Target, a ferredoxin from the DPANN group: MAKTTVILEKFKCIGCGTCAALCPEFWELEDMKAKLKGSKLKNTSEGEIETLEKDLNKDQLKCNHDCEQNCPVACIQVK

Starting antibody Fv (heavy H: and light L:, each numbered sequentially; unprefixed residues are the target's): VH: QVQLQQSGAELARPGASVKLSCKASGYTSTIGRLSWVKQRTGQGLEWIGENILLTGFTYHNEKFRGKATLTADKSSSTAYVQLSSLTSEDSAVYFCARGTSTRGYAYWGQGTLVTVSA VL: DVLMTQTPLSLPVSLGDQASISCRSSQSLLNLSGTNLLEWYLQKPGQSPKLLIYKASNRASGVPDRFSGSGSGTDFTLKISRVEAEDLGVYYCFQSAHQQKTFGGGTKLEIK

Co-folded model of the target and the binder:
């Protein structure tokens, strides 16, 4: 399978904790913001983002999609 | 699928408080967001705020800071909005709405009429 | 705050006409993946709002294909190819791209 890219638009995150609750293998709450474990931090013109490229199994892909669909500010994308 | 049943109409005096409820039934889960929306008679929709059901996190439209307090009881699948220090400006229908696997609010309650009169 | 401006405020039509409703946001509704976090709702008289379109162009379940959404960034359009009586009511755009969510002011679709 092709690698999956998980993106956090950290500058949008409001710290709701949903991603850490749904998918603790990949997500934690750090300093009142979501943190994508093992990610690379990048700065954009809009603010900080975190990206992770990794081969995800079926369950890992599902829990990250759950985070994507349940983020209240839509700051998580799974490609 | 999900049905949202809201509490009955409220008649209140200025300065009082009311607490409105929204009970979810059907294929409910702990995942999702429950929002509250205000509509004054003959006017548009105003987003009040929402509760993130899984974590209990709440956040509001700035306009409603101090006016609306959002809570939820996971054990009864019921969300609440308390409206404090009522004025005639608070007379409106209040809807609850729930987002599911999409980014939109696919499920809406029937609305609760709040009337504030001296 | 993100201001959502709808035009027109009132749209008189005959049944069978095409209708077009505009929504403009004061800030971009795009995320980094190119997704527009813009929704359309219909509120029929005496009813709760109903989701029509999410992510600017995706029809919600059960919504007829005569409804289509388009646009990106700050400018969005809802089209109804052939207005039916059940389509009458007030249409609201809604942005969920920012922490403070906002509705547009509404567009009333009504018979001439």
């Amino acid at each position: 399978m092709a690698k999956t890219t998980v993106i956090l638009e950290k500058f949008k995150c409001i710290g709701c904790g949903t991603c850490a609750a749904l998918c603790p293998e990949f997500w934690e709450l750090e300093d009142m913001k979501a943190k994508l474990k093992g990610s690379k931090l990048k700065n954009t013109s809009e603010g900080e983002i975190e990206t992770l490229e990794k081969d995800l199994n079926k369950d890992q892909l599902k829990c990250n999609h759950d985070c994507e669909q349940n983020c209240p500010v839509a700051c998580i994308q799974v490609k | 699928q999900v049905q949202l049943q809201q509490s009955g109409a409220e008649l209140a005096r200025p300065g009082a408080s009311v607490k409105l409820s929204c009970k979810a039934s059907g294929y409910t889960s702990t995942i999702g967001r429950l929002s509250w929306v205000k509509q004054r008679t003959g006017q548009g929709l105003e987003w009040i705020g929402e509760n993130i059901l899984l974590t209990g996190f709440t956040y509001h439209n700035e306009k409603f800071r101090g006016k609306a307090t959002l809570t939820a009881d996971k054990s009864s699948s019921t969300a609440y909005v308390q409206l404090s220090s009522l004025t005639s400006e608070d007379s409106a229908v209040y809807f609850c709405a729930r987002g599911t696997s999409t980014r939109g609010y696919a499920y809406w309650g029937q609305g609760t009429l709040v009337t504030v009169s001296a | 705050d993100v201001l959502m401006t709808q035009t027109p405020l009132s749209l008189p039509v005959s049944l069978g006409d095409q209708a077009s409703i505009s929504c403009r946001s004061s800030q971009s509704l795009l995320n980094l993946s190119g997704t527009n976090l813009l929704e359309w709702y219909l509120q029929k008289p005496g009813q709760s709002p109903k989701l029509l379109i999410y992510k600017a162009s995706n029809r919600a379940s059960g919504v007829p294909d005569r409804f289509s959404g388009s646009g990106s960034g700050t400018d969005f359009t809802l089209k109804i190819s052939r207005v039916e009586a059940e389509d009458l009511g007030v249409y609201y755009c809604f942005q969920s791209a920012h922490q403070q969510k906002t509705f547009g002011g509404g567009t009333k679709l009504e018979i001439k």

All structures and effects on binding here are computational predictions, not measurements.

## Mutant 1

Introduce H:F57V/H:S101N and the prediction is a steep decline in binding. In the parent, H:F57 in CDR-H2 lies against the target loop I14, G15 and C16, while H:S101 in CDR-H3 only grazes Q69. Valine may be too short to cover that loop, but the mutant has no reliable pose, and either mutation could be responsible. The parent stays.

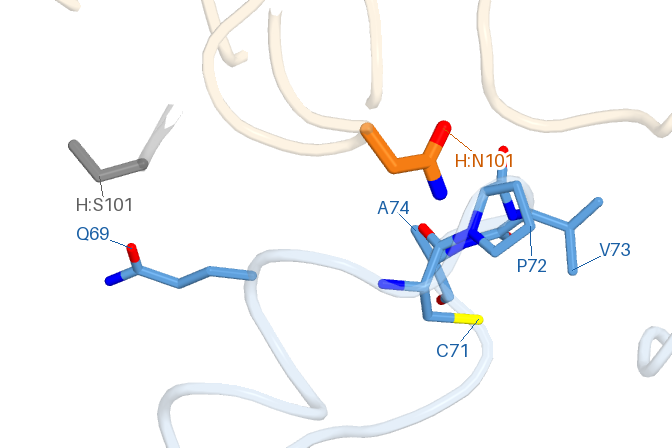
H:S101N laid onto the parent's pose near Q69 and C71 to A74, with the old side chain gray, the new one orange and target residues blue. The close-ups each come from a single predicted structure, whose polar contacts are dashed; the text follows the consensus of the predictions, so the two can differ.

## Mutant 2

Status of H:T55M/L:L37W: predicted affinity about level with the parent. Methionine in CDR-H2 gives up threonine's hydrogen bond to the C16 backbone, keeps G17 and reaches T18 and A21. Tryptophan in CDR-L1 keeps the A74 contact and adds E68. The extra packing may simply offset the lost bond. Neither mutation is kept.

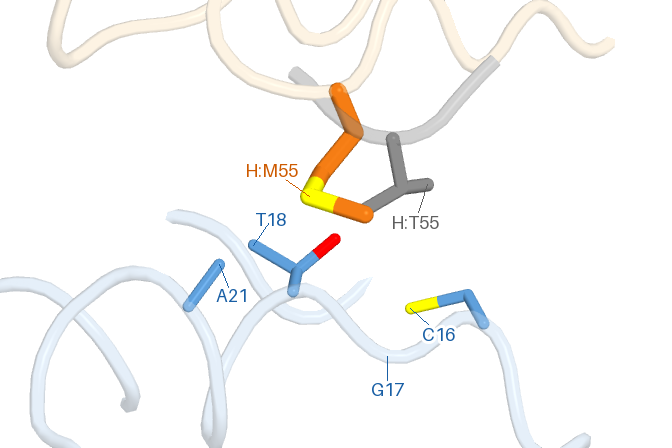
H:T55M beside C16, G17, T18 and A21.

## Mutant 3

The H:L54Q/H:F57V/L:L32A change is predicted to hurt binding. It alters three hydrophobic contacts: H:L54 in CDR-H2 on helix residues A21 and L22, H:F57 on I14 to C16, and L:L32 in CDR-L1 on E9 and I49. Smaller or more polar side chains plausibly cover these surfaces less well, though the pose is too uncertain to tell. All three are discarded.

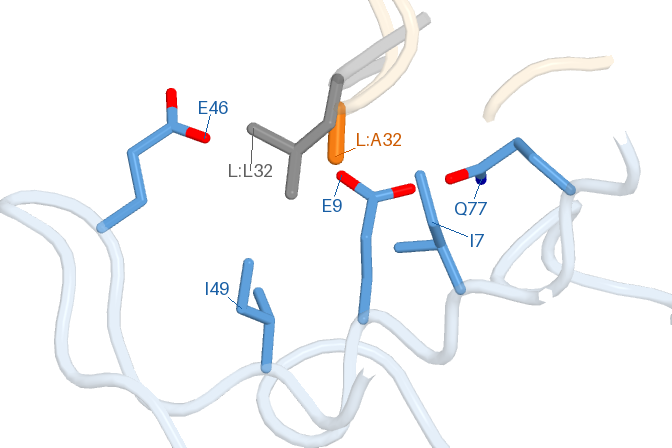
L:L32A with I7, E9, I49 and Q77.

## Mutant 4

Provided H:I31M/H:Y59R is present, the binder's hold is expected to loosen sharply. The parent's H:I31 in CDR-H1 touches L22 and N70, and H:Y59 in CDR-H2 rests on I14 and P72. A charged arginine seems a poor substitute on that nonpolar patch, but no dependable pose emerges, and the methionine may contribute. The parent is unchanged.

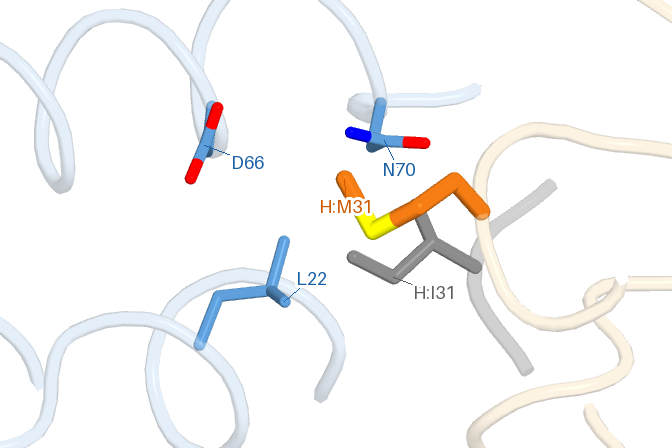
H:I31M near L22, D66 and N70.

## Mutant 5

With L:L32I/L:S33A, the modelled grip on the target is about the same. Isoleucine preserves leucine's packing on E9 and I49 and its backbone hydrogen bond to E9, and alanine meets Q77 as serine did. CDR-L1 appears to tolerate these conservative swaps, which are not carried forward.

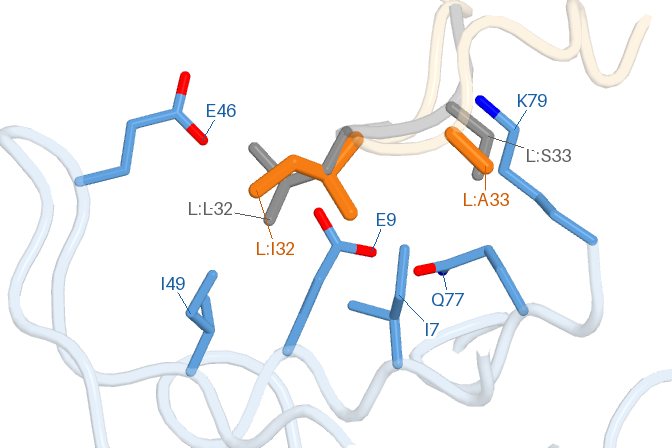
L:L32I/L:S33A near E9, I49 and Q77.

## Mutant 6

The H:T55V/L:A97R variant looks, in the prediction, like a better binder than the parent. L:A97 in CDR-L3 hardly reaches K12 and V73, whereas arginine forms a salt bridge with E9 and packs against K12, despite their shared positive charge. Valine loses the hydrogen bond to the C16 backbone and only brushes C16 to T18 and A21. The salt bridge is the likelier source of the gain, though it is not tested alone. This mutant becomes the parent.

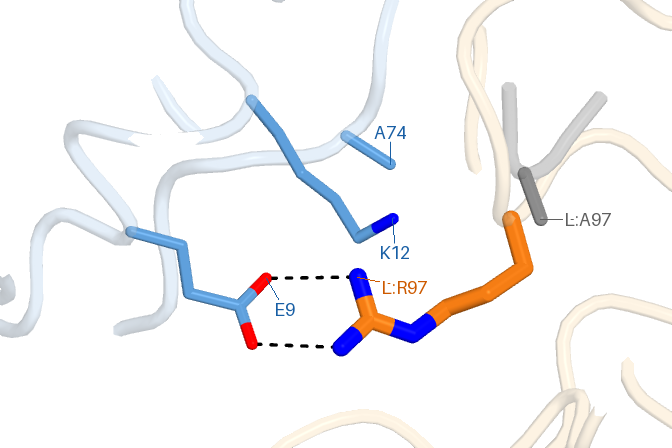
L:A97R with E9, K12 and A74.

## Mutant 7

Introduce H:R33S/L:N31T/L:S33A and what you get is a predicted improvement in binding. Serine in CDR-H1 drops arginine's contact with P72. In CDR-L1, L:T31 stays on Q77, and L:A33 trades the hydrogen bonds that serine makes to Q77 in this parent for packing on Q77 and K79.

Elsewhere, H:T102 and H:R103 settle against Q69 and L:R97 bonds to the A74 backbone, while H:S101 loses bonds to E68 and Q69. Removing a bulky arginine may let the loops reseat, but the contacts single out no cause. All three mutations are carried forward.

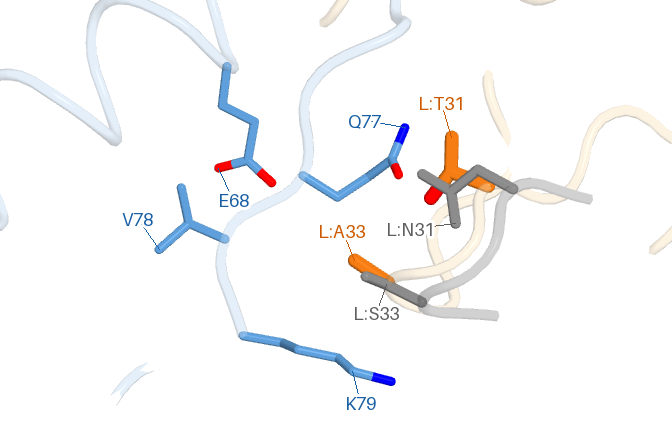
L:N31T/L:S33A beside Q77, V78 and K79.

## Mutant 8

Status of H:G32I/H:V55A/H:Y59A: predicted affinity diminished versus the parent. Isoleucine in CDR-H1 gains L22 and firms up glycine's faint contact with N70, but its neighbor H:I31 loses L22. H:A55 retains only a light touch on C16, and H:A59 gives up tyrosine's packing on I14, P72 and V73. The lost hydrophobic cover probably outweighs the addition. The parent stays.

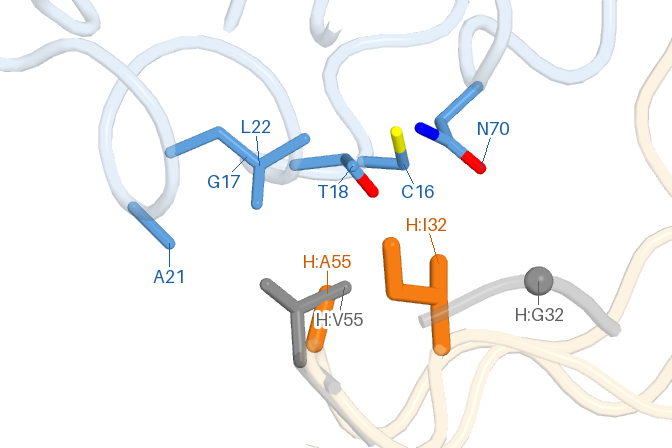
H:G32I/H:V55A near C16 to T18, L22 and N70.

## Mutant 9

The H:F57L/L:L37I change is computed to be roughly neutral for binding. H:L57 keeps C16 but loses I14 and G15, while L:I37 sits more firmly on A74. H:Y59 shifts toward C16, and H:T100 gains a bond to the Q69 backbone. An aromatic ring at H:57 thus seems dispensable, at least in this pairing. Neither mutation is adopted.

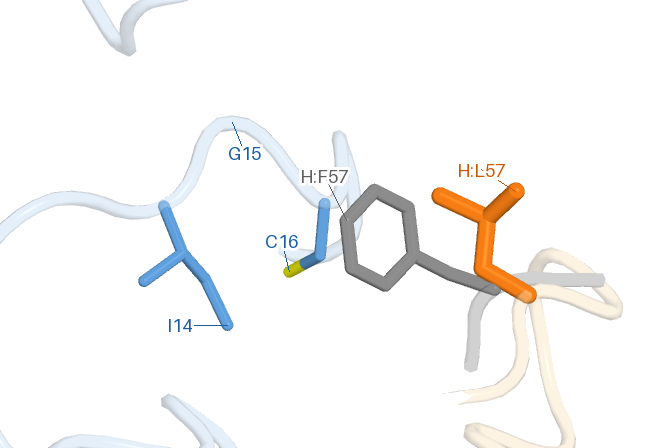
H:F57L against I14, G15 and C16.

## Mutant 10

Provided H:V55F/H:T100I is present, the predicted hold weakens greatly. In the parent, H:V55 touches C16 and H:T100 in CDR-H3 touches Q69. A rigid ring might crowd the target loop where flexible methionine was tolerated, or isoleucine might suit polar Q69 poorly. Without a trustworthy pose, both remain guesses. The pair is dropped.

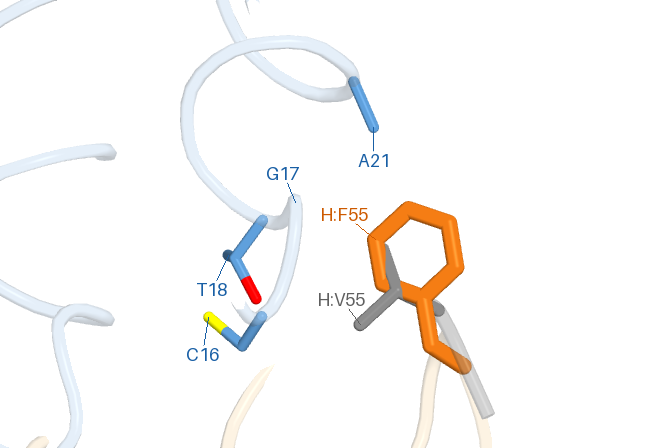
H:V55F near C16, G17, T18 and A21.

## Mutant 11

With H:F57Y/H:T100S/H:T102P, this binder is predicted to grip the target far worse. Tyrosine adds a hydrogen bond to the I14 backbone and keeps I14 and C16, losing G15. In CDR-H3, H:S100 slips almost off Q69, H:P102 loses threonine's bond to the Q69 backbone, and H:S101 loses its bond to C71. Proline has no hydrogen to donate and restricts the backbone, so disruption of CDR-H3 is a plausible cause. The parent is retained.

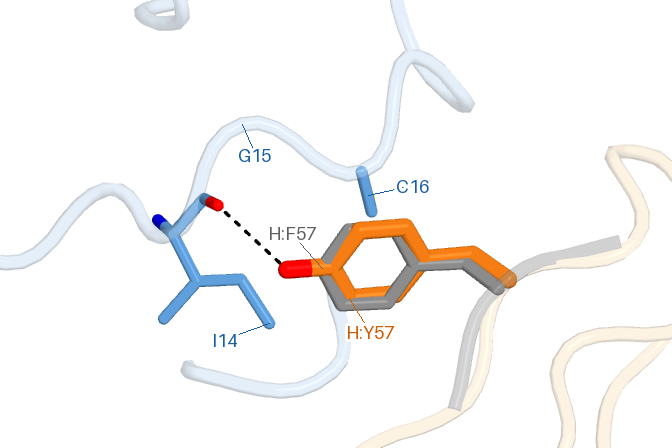
H:F57Y against I14, G15 and C16.

## Mutant 12

The H:V55I/L:R97S/L:Q99E variant is modelled as a much worse binder than the parent. Isoleucine extends valine's C16 contact to G17 and T18, and glutamate in CDR-L3 packs on I14, which glutamine only skims. L:S97 hydrogen-bonds to K12 but forfeits both the E9 salt bridge and the bond to the A74 backbone. This fits an important role for L:R97, although the heavy chain also loses contacts with A21, L22 and V73. None of the three is kept.

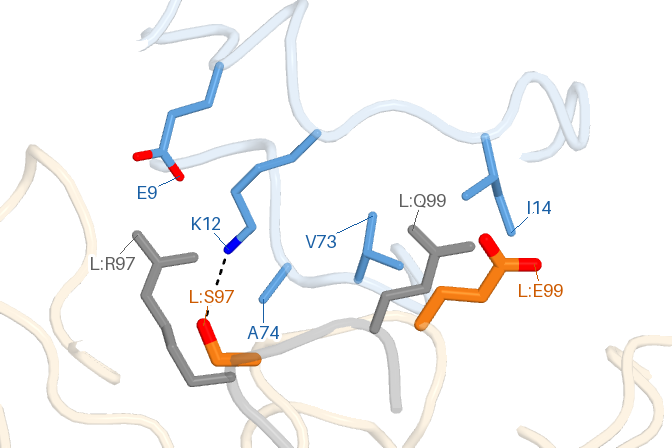
L:R97S/L:Q99E with E9, K12, I14 and A74.

## Mutant 13

Introduce H:L54I/H:V55L and the computed result is a large decline in binding. H:I54 keeps A21 but loses L22, H:L55 moves from C16 to G17, and L:R97 loses its bond to A74. Both swaps preserve hydrophobicity, which suggests that shape matters at this tip of CDR-H2, though the contact changes look small for such a drop. The parent stays.

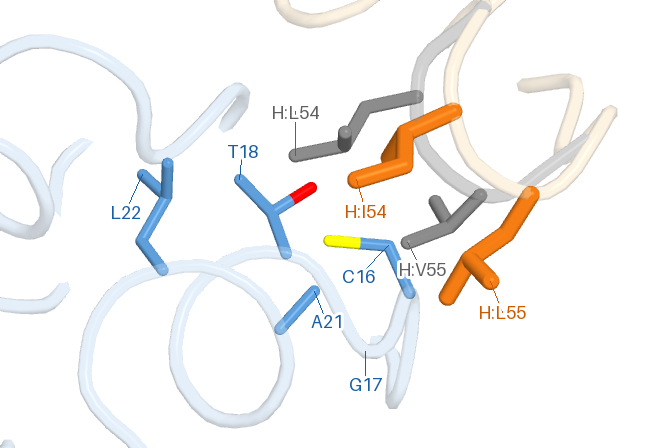
H:L54I/H:V55L near C16, G17, A21 and L22.

## Mutant 14

Status of H:S101T/L:S96A: predicted affinity improved over the parent. Threonine keeps serine's hydrogen bond to the C71 backbone, and adds packing on A74 and a backbone-to-backbone bond with Q69. Its neighbors H:T100 and H:T102 also gain bonds to Q69. L:96 in CDR-L3 only grazes A74 before and after, so the likelier explanation is that threonine's extra methyl helps seat CDR-H3. Both mutations enter the parent.

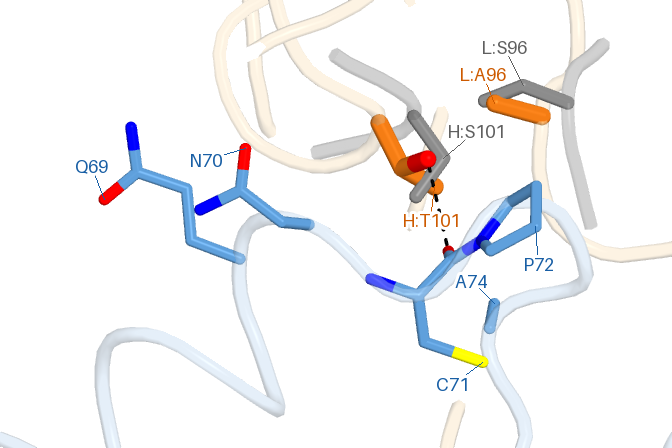
H:S101T/L:S96A with Q69, C71 and A74.

## Mutant 15

The H:G32A/H:Y59R change is expected to hurt binding. Alanine, like glycine, scarcely meets N70. Arginine stays on P72 and bonds to its backbone, but loses tyrosine's contacts with I14 and V73, and L:H98 loses its bond to K12. One new hydrogen bond apparently does not replace the ring's nonpolar cover. Both are discarded.

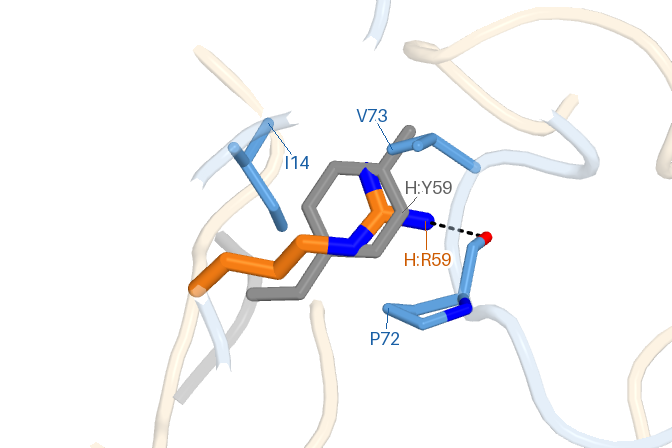
H:Y59R beside I14, P72 and V73.

## Mutant 16

Provided H:Y59H/L:L32G is present, the binder's hold is predicted to loosen. The smaller histidine ring keeps I14 and P72 but misses V73. Glycine retains the backbone bond to K79 that L:L32 makes in this parent, but loses the packing on I7 and E9. L:H98 and L:Q99 also lose their bonds to K12. Either reduction in size could be responsible. The parent stands.

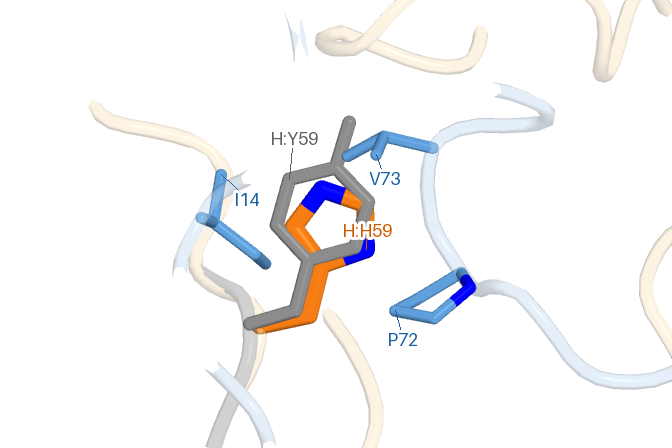
H:Y59H beside I14, P72 and V73.

## Mutant 17

With H:T101A/L:K101M, the modelled grip on the target is worse. H:A101 loses threonine's bonds to Q69 and C71 and its packing on A74, and H:T100 lets go of Q69. L:101 in CDR-L3 only brushes P72 as either lysine or methionine, so the loss probably stems from the weakened CDR-H3 network. Neither mutation is kept.

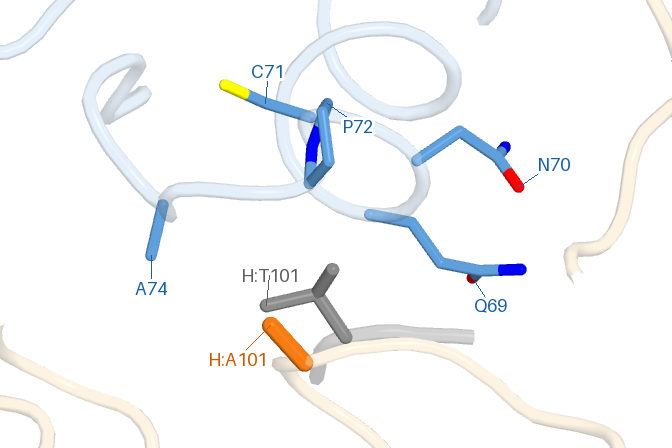
H:T101A near Q69, C71, P72 and A74.

## What this target wants

The best design is mutant 14, carrying H:R33S/H:T55V/H:S101T and L:N31T/L:S33A/L:S96A/L:A97R. It has a confidently modelled interface and is predicted to bind far better than the start.

Final sequence: VH: QVQLQQSGAELARPGASVKLSCKASGYTSTIGSLSWVKQRTGQGLEWIGENILLVGFTYHNEKFRGKATLTADKSSSTAYVQLSSLTSEDSAVYFCARGTTTRGYAYWGQGTLVTVSA VL: DVLMTQTPLSLPVSLGDQASISCRSSQSLLTLAGTNLLEWYLQKPGQSPKLLIYKASNRASGVPDRFSGSGSGTDFTLKISRVEAEDLGVYYCFQARHQQKTFGGGTKLEIK

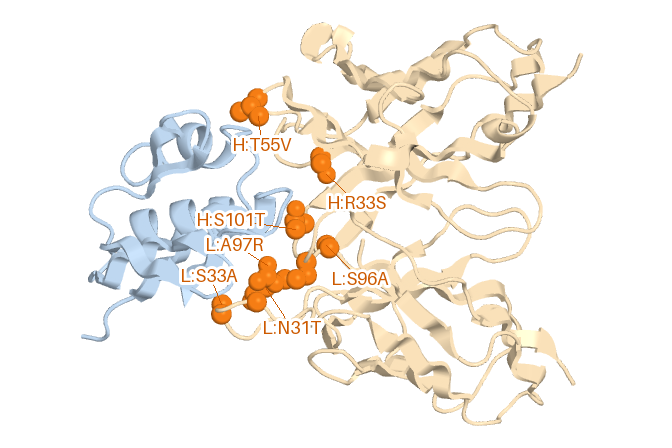
The final complex, with the target pale blue, the binder pale orange and side chains that differ from the start as orange spheres.

Because mutations came in groups, each preference is an inference. The predictions favor hydrophobic cover from the heavy chain: H:I31 and H:L54 on the A21/L22 helix, H:I52 on P72, phenylalanine or perhaps leucine at H:57 on the I14 to C16 loop, and H:Y59 across I14, P72 and V73. In CDR-H3 they favor threonines at H:100 to H:102, bonding to Q69 and the C71 backbone, with H:T101 also packing on A74.

On the light chain, they favor arginine at L:97 to pair with E9, L:H98 and L:Q99 as hydrogen-bond partners for K12, a branched hydrophobic residue at L:32 beside E9, and small residues at L:31 and L:33 against Q77.

The predictions argue against replacing H:Y59 or L:R97, shortening H:57 to valine or L:32 to alanine or glycine, reshaping the H:L54/H:V55 pair, and stripping hydroxyls from the CDR-H3 threonines. Added bulk or an extra hydrogen bond does not reliably improve predicted binding when existing contacts are lost in exchange.